# Mutating a minibinder against an Actinomycetes thioesterase family protein

The target, a thioesterase family protein from Actinomycetes: MTPYSFGIVPRYAEIDQQGVVFNGHYLTWFDEACTGLFDHLRVSYADLIAEGVDMQVVHTEIDFRAPVRWREAVRIAVRCAHIGTTSFTLGFTVLGTDAEGIEKARVSGKNVYVVVSTSDWSKRPVPEAVRIALDSVAGQ

The starting binder, 65 residues long: DDDDDDEYSGRLIFSMEPIKDKDGRHYLVELIYETPKGIYRVVAIVPADNFNFLELFEYFLKKIT

The two are predicted to dock like this:
């Protein structure tokens, strides 16, 4: 089981007047990291849509512990915390390096995704391809 | 007396529950943002046509900050 992480450097537009990333942008970063994870696991979003299902975030929890500043390269560690019948949960940790060269969590988060029908919004089972992909990084 | 020296910290919970009836799709949204200075809460029902989870998240967060 190989941990996945997504490297990112803040874009200028994401920086507030204090020189740090505005907290609202971390959810965008988690979405990018999620996309990166599924690309890494070769899960095709187009195939899911063709099957008539989509994945929607329905809940997020974010802990802000320390800011990320402009030009600071960080990585977002992504893990699968839970796989249910119609839902799954991804955890995210934004890791920055301090002045002593030690990685520390700046922001951590958790997103709950629900699989839904694109036609009527009813809940659907997590597709087999998605379940297999997430099982490969679950519990690690 | 050291109000402006408060550390960077906080916890945010944002939830969206889909609701569908014969008049269309809606979301029940709740944002809770806990900071050293206070706790902020928003609850709203929004139409889901062309809705984007991230856009609503940023909108409500900016409204309370």
């Amino acid at each position: 089981m190989t941990p996945y992480s997504f490297g990112i450097v803040p874009r200028y537009a994401e920086i507030d007047q204090q020189g740090v990333v505005f907290n609202g942008h971390y959810l965008t970063w988690f979405d990018e990291a999620c996309t990166g994870l599924f690309d890494h696991l070769r899960v095709s979003y187009a195939d899911l849509i063709a099957e008539g299902v989509d994945m929607q975030v329905v809940h997020t929890e974010i802990d802000f512990r320390a800011p990320v500043r402009w030009r600071e390269a960080v990585r977002i560690a992504v893990r699968c915390a839970h796989i249910g019948t119609t839902s799954f949960t991804l955890g995210f940790t934004v890791l920055g390096t301090d002045a002593e060269g030690i990685e520390k969590a700046r922001v951590s988060g958790k997103n709950v995704y629900v699989v839904v029908s694109t036609s009527d919004w009813s809940k659907r089972p997590v597709p087999e391809a998605v379940r297999i992909a997430l099982d490969s990084v679950a519990g690690q | 007396d050291d109000d402006d020296d408060d550390e960077y910290s906080g916890r945010l919970i944002f939830s969206m529950e889909p609701i569908k009836d014969k008049d269309g799709r809606h979301y029940l949204v709740e944002l809770i943002y806990e900071t050293p200075k206070g706790i902020y809460r928003v609850v709203a029902i929004v139409p889901a046509d062309n809705f984007n989870f991230l856009e609503l998240f940023e909108y409500f967060l900016k409204k309370i900050t």

The site centres on a target strand running from Gln56 to Phe64, which pairs with the binder's first strand through backbone hydrogen bonds. Alongside it, the binder's helix rests on target Phe22, Gly24, Leu27 and Thr28. The target's Arg65–Pro67 loop lies at one end of the site and its Trp121 at the other.

All structures and effects described here are computed predictions, unverified by experiment. Each mutant is made from, and compared with, the best binder so far, called the incumbent.

1. F14H changes a first-strand phenylalanine that lies against target Thr60 and pairs with its backbone. The predicted interaction suffers greatly, and the starting binder stays. The mutant cannot be placed reliably on the target. Histidine is smaller and more polar, so this position probably needs a hydrophobic side chain, whether for the interface or for the binder's own fold.

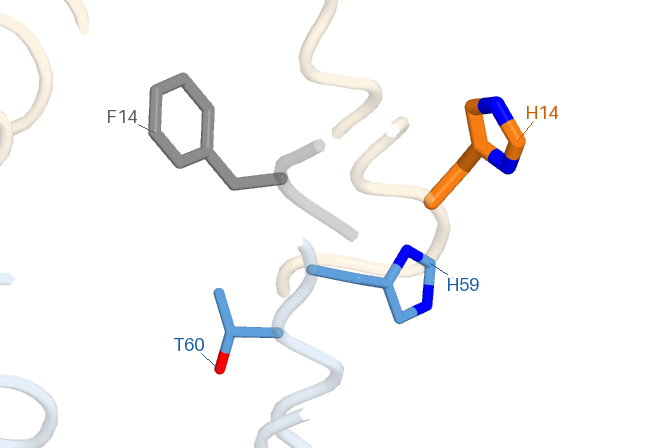
F14H laid onto the incumbent's pose, with the old side chain gray, the new one orange, and target His59 and Thr60 blue. In every panel, a dashed line is a polar contact in that particular model; some don't hold up in repeat predictions, and the text doesn't count them.

2. L12H+M16H alters the same strand, where Leu12 pairs with target Ile62 and touches Phe64, and binder Met16 pairs with target Val58. This yields a binder expected to grip far less firmly, and it is dropped. No dependable binding mode emerges. Polar rings may suit this stretch poorly, though either mutation could be responsible.

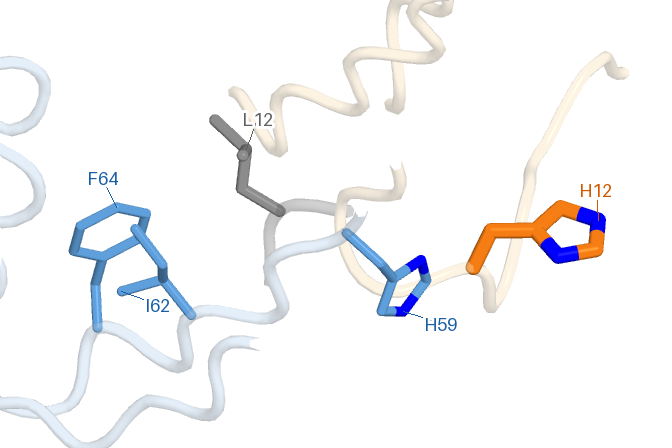
L12H on the incumbent's pose, near target His59, Ile62 and Phe64.

3. M16I replaces a methionine that engages target Val58 only through the backbone. The mutant likely ranks above the incumbent as a binder, and takes its place. Ile16 keeps the pairing and also presses against target Val58. Its branched side chain favors strands and plausibly improves the fit, although binder Pro18 loses target Trp121 and other nearby contacts shift.

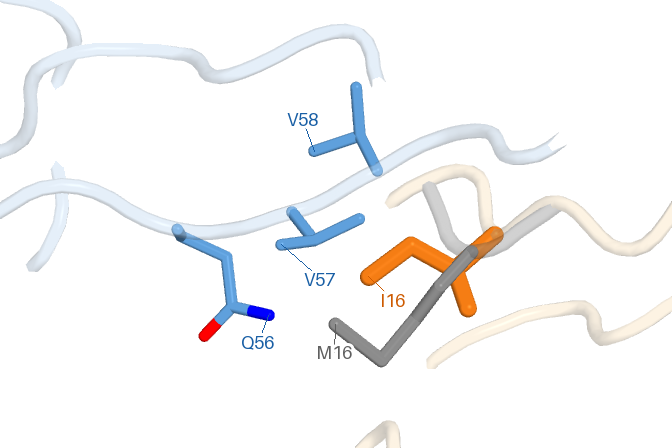
M16I beside target Gln56, Val57 and Val58.

4. G10R+L54K changes a strand glycine paired with target Phe64 and a helix leucine touching target Leu27 and Thr28. The modelled interaction is essentially unaffected, so neither mutation is kept. Arg10 adds packing against target Phe64, and Lys54 adds a hydrogen bond to target Thr28. Losses may offset these gains: binder Leu12 leaves target Phe64, and binder Tyr33 stops bonding to target Asn23.

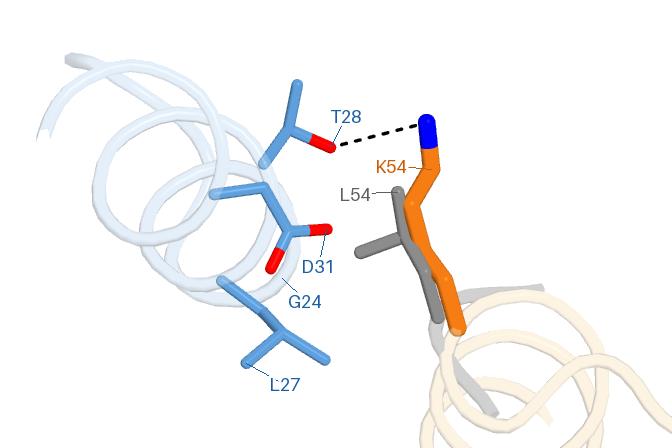
L54K among target Gly24, Leu27, Thr28 and Asp31.

5. R11K+R25H replaces an arginine that starts out salt-bridged to target Glu61 and Asp63, and another resting on target Trp121. The result is predicted to hold the target about as firmly, and the incumbent stays. Lys11 only grazes target Ile62 and Asp63, while His25 makes no lasting contact. These arginine contacts therefore appear dispensable.

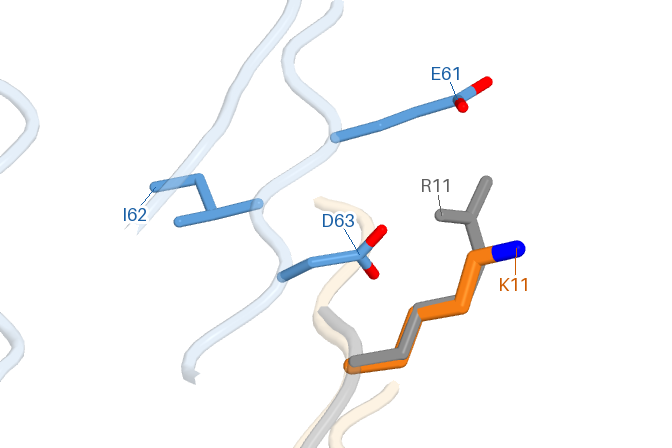
R11K opposite target Glu61, Ile62 and Asp63.

6. L12E+L61F changes the strand leucine beside target Ile62 and Phe64, and a helix leucine on target Phe22 and Asn23. This binder likely ranks far below the incumbent and is discarded. Its position on the target is uncertain. Burying a charge among hydrophobic residues is costly, making Glu12 the chemical suspect, but the pair does not isolate it.

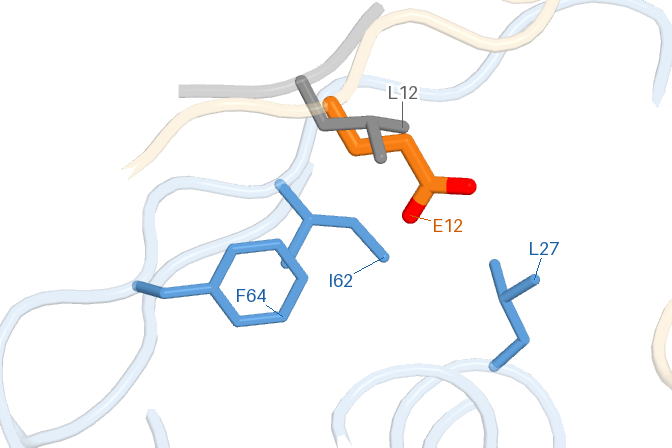
L12E with target Leu27, Ile62 and Phe64.

7. E58Y+L61F combines the same Leu61 mutation with a change to Glu58, which touches target Gly24 and hydrogen-bonds to Thr28. The computed interaction hardly changes, and the incumbent remains. Tyr58 preserves those contacts and bonds to the target's Gly24 backbone, while Phe61 meets target Phe22 and Gly24. Binder Phe14 and Phe57 lose some packing, perhaps cancelling any gain. Tolerance of Phe61 here points further to Glu12 in the previous mutant.

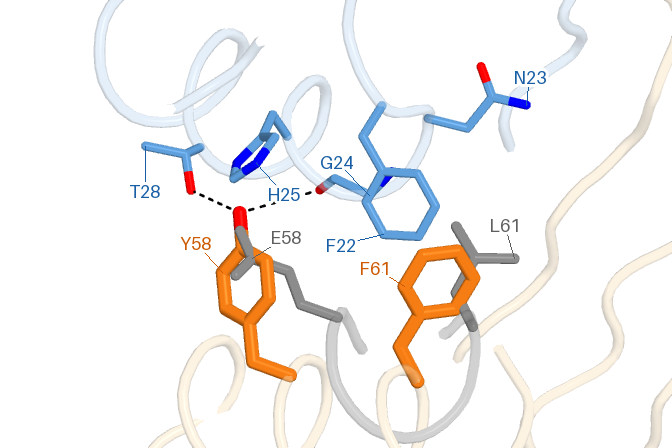
E58Y+L61F facing target Phe22, Asn23, Gly24, His25 and Thr28.

8. Y33K+F53L removes two rings: Tyr33 contacts target Asn23 and Phe64, and binder Phe53 sits among target Leu27 and Val57 through Thr60. The expected grip is weaker, so the pair is dropped. Lys33 has no persistent partner, and Leu53 merely brushes target Val57. Lost aromatic packing is the likely cost, though its division between the positions is unknown.

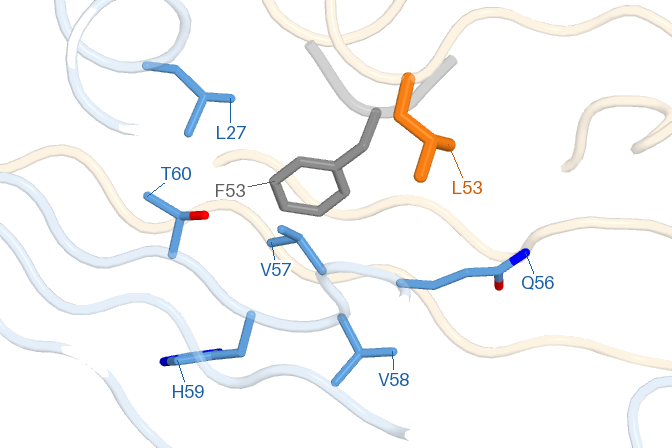
F53L beside target Leu27 and Gln56 through Thr60.

9. S9A+L54A changes a loop serine that skims target Phe64 and the leucine on target Leu27 and Thr28. The mutant likely outranks the incumbent as a binder, and both mutations join M16I. Ala9 still skims target Phe64, and Ala54 only lightly meets target Leu27, Thr28 and Asp31. The contacts do not explain the gain, though alanine's preference for helices might help at position 54.

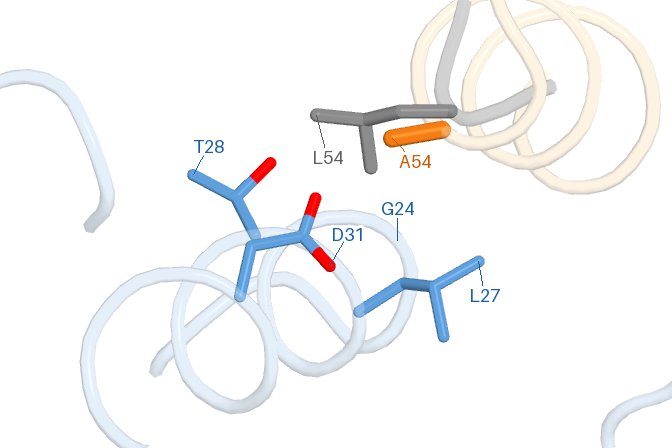
L54A facing target Gly24, Leu27, Thr28 and Asp31.

10. F14E+E58I replaces the phenylalanine on target Thr60 and the glutamate on target Gly24 and Thr28. The interaction is predicted to suffer severely, and neither mutation is retained. No trustworthy arrangement of the complex appears. As with F14H, a polar residue at binder position 14 may be to blame, but Ile58 also lacks a side chain able to hydrogen-bond.

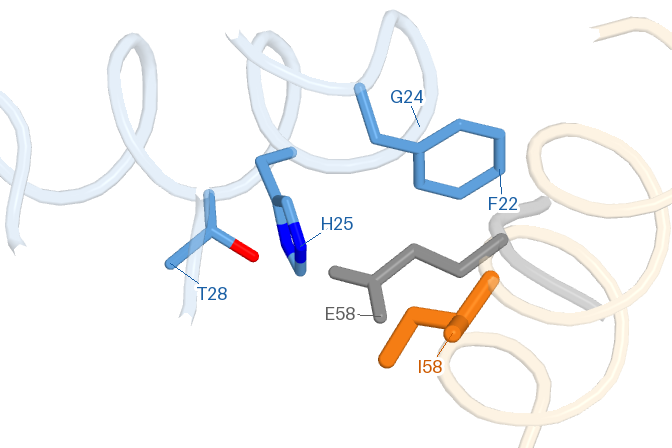
E58I on the incumbent's pose, near target Phe22, Gly24, His25 and Thr28.

11. R11N+E58D shortens the arginine now salt-bridged to target Asp63 and the glutamate bonded to target Thr28. This yields a binder modelled to grip less firmly, and it is set aside. Asn11 hydrogen-bonds to target Asp63, whereas Asp58 only grazes target Phe22. Since losing the salt bridge was tolerated earlier, aspartate's short reach is the likelier cause.

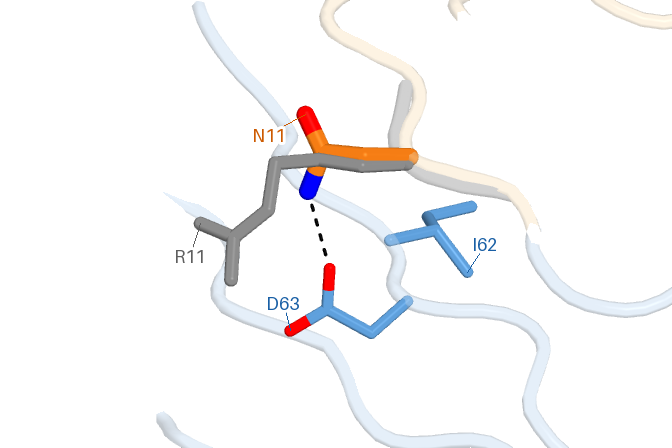
R11N beside target Ile62 and Asp63.

12. I16T+F57G changes the isoleucine on target Gln56 and Val58, and a helix phenylalanine on target Gly24, Leu27 and Ile62. The binder likely falls far below the incumbent and is rejected. It has no reliable placement. Glycine removes a large hydrophobic surface and tends to destabilize helices, while threonine makes the strand more polar; both may contribute.

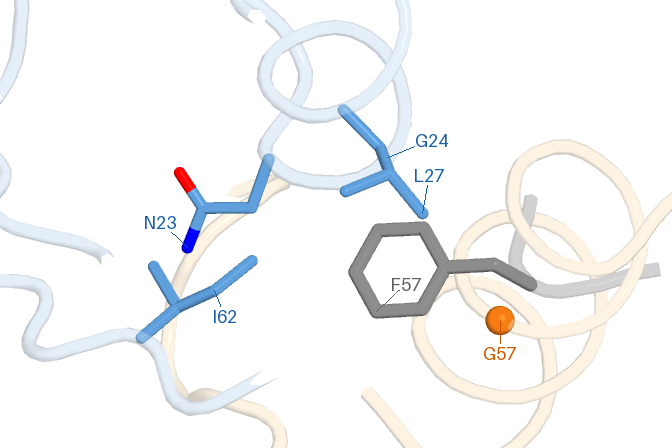
F57G on the incumbent's pose, with target Asn23, Gly24, Leu27 and Ile62.

13. R25Y replaces the second-strand arginine lying against target Trp121. The predicted interaction suffers, so Arg25 stays. Tyr25 finds no stable contact, and binder Ile16 loses target Gln56. His25 also gave up the tryptophan without an evident penalty, so that loss alone seems insufficient; tyrosine may disturb the neighboring strand.

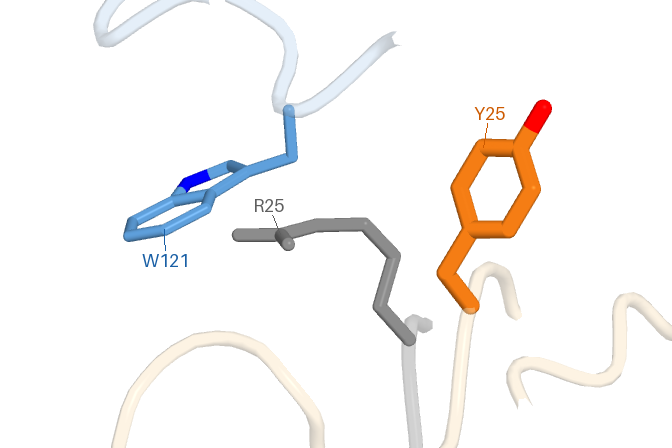
R25Y near target Trp121.

14. G10L+R25Y repeats that mutation near target Trp121 and changes the glycine paired with target Phe64. The computed grip is much weaker, and the mutant is dropped. Tyr25 again lacks a partner. Leu10 lies against target Phe64, but binder Tyr8 loses target Asn23 and Arg65. The drop exceeds that of R25Y alone, suggesting that leucine displaces Tyr8. Arg10 was tolerated, so shape may matter more than size.

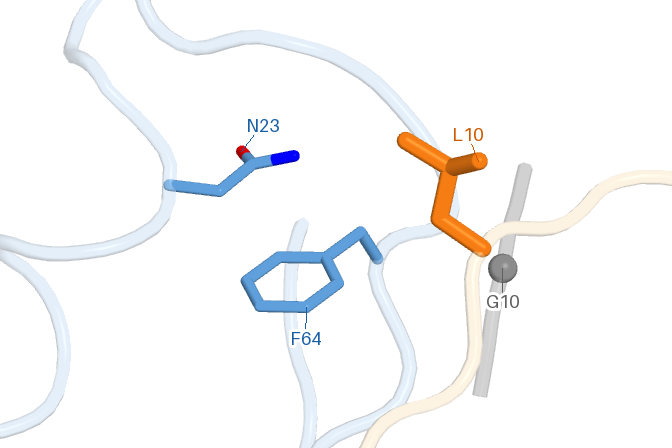
G10L with target Asn23 and Phe64.

15. Y33W+F51T changes the tyrosine on target Phe64 and a loop phenylalanine that brushes target Gln56. This binder likely ranks below the incumbent and is not kept. Trp33 still meets target Phe64, while Thr51 has no regular target contact. These modest changes do not clearly explain the result.

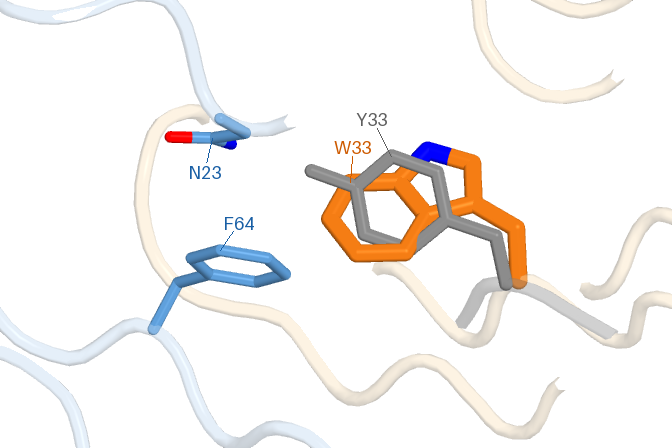
Y33W beside target Asn23 and Phe64.

16. Y8K+E58T replaces a tyrosine that bonds to target Asn23 and covers Phe64 through Pro67, plus the glutamate on target Gly24 and Thr28. The modelled interaction weakens, leaving the incumbent in place. Lys8 retains only a glancing contact with target Phe64, as Thr58 does with target Gly24. Both give up packing and hydrogen bonding, so either could account for the decline.

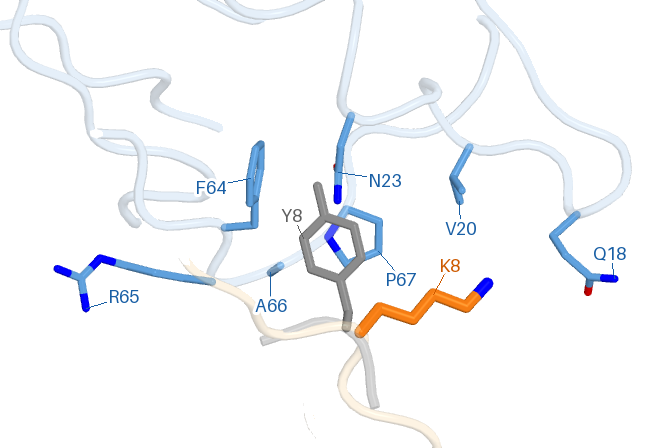
Y8K near target Asn23 and Phe64 through Pro67.

17. R25Y+F57N changes the arginine on target Trp121 and the phenylalanine on target Gly24, Leu27 and Ile62. The mutant is expected to hold far less firmly and is discarded. Tyr25 now reaches target Asp120 and Trp121, but Asn57 keeps only target Leu27, and binder Phe53 and Glu58 lose packing. R25Y alone costs less, which suggests that the Phe57 ring helps seat the helix.

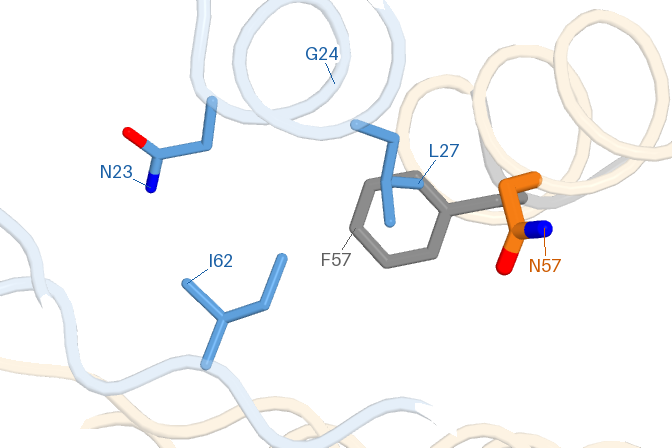
F57N among target Asn23, Gly24, Leu27 and Ile62.

18. D4I+E58K changes an N-terminal aspartate with no lasting target contact and the glutamate on target Gly24 and Thr28. The binder likely ranks above the incumbent and succeeds it. Lys58 keeps the glutamate's contacts and adds target His25. Binder Ile4 rests on target Arg65, binder Asp5 pairs with that residue's backbone, and binder Asp3 forms a salt bridge with target Lys104. The newly engaged tail, the longer lysine or both may provide the gain.

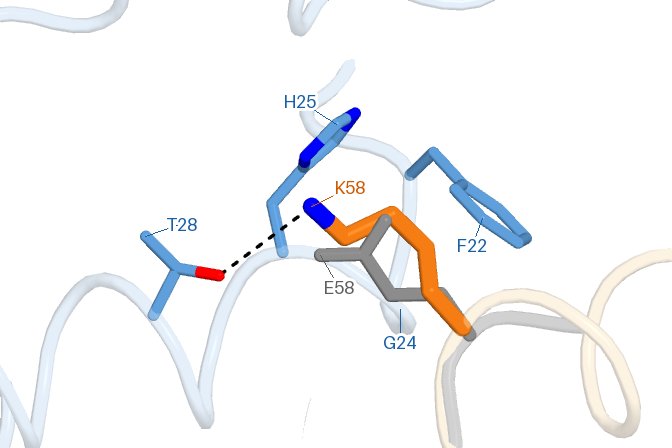
E58K facing target Phe22, Gly24, His25 and Thr28.

19. E7R reverses the charge of a loop residue with no regular target partner. The interaction is predicted to suffer, so Glu7 stays. Arg7 grazes target Gln18, and binder Tyr8 gains contacts with target Asp16, Val20 and Asn23. However, binder Asp3 and Asp5 lose their bonds to target Lys104 and Arg65, suggesting that the loop rearranges at the tail's expense.

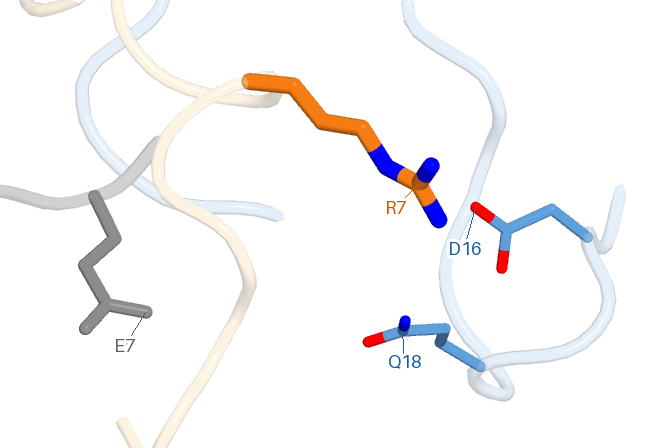
E7R near target Asp16 and Gln18, with the incumbent laid onto the mutant's pose.

The best design is mutant 18, which carries D4I+S9A+M16I+L54A+E58K and is predicted to bind far better than the starting binder.

Its sequence: DDDIDDEYAGRLIFSIEPIKDKDGRHYLVELIYETPKGIYRVVAIVPADNFNFAELFKYFLKKIT

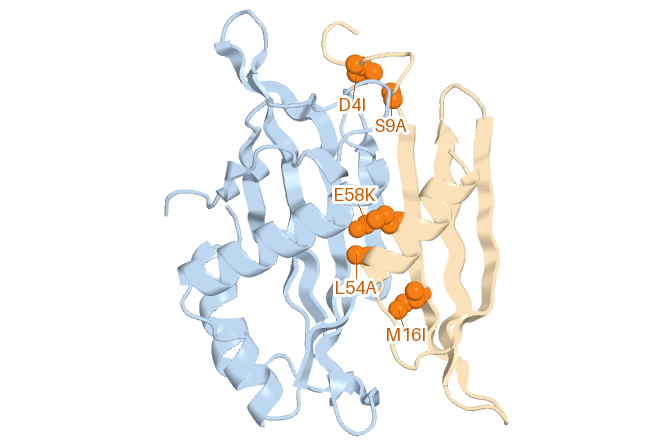
The final complex, with the target pale blue, the binder pale orange and the side chains that differ from the start as orange spheres.

The predictions favor a binder that pairs a strand with target Val58, Thr60, Ile62 and Phe64 and supports it with hydrophobic side chains: Leu12, Phe14 and the branched Ile16. On the binder's helix, they favor aromatic Phe53 and Phe57 around target Leu27. Binder Tyr8 and Tyr33 supply rings and hydrogen bonds around target Phe64 and Asn23. Much of this evidence comes from paired mutations, so individual contributions remain uncertain.

Binder position 58 appears to want a long side chain able to hydrogen-bond to target Thr28, whereas position 54 can be as small as alanine. A tail that lies along target Arg65 and reaches target Lys104 also accompanies better predicted binding. The salt bridge from binder Arg11 seems optional, and position 61 accepts leucine or phenylalanine.

The predictions argue against polar or charged residues at binder positions 12, 14 and 16, against removing the interface rings, and against short side chains at 58. They also disfavor leucine at 10, tyrosine at 25 and arginine at 7, each of which comes with lost contacts elsewhere in the interface.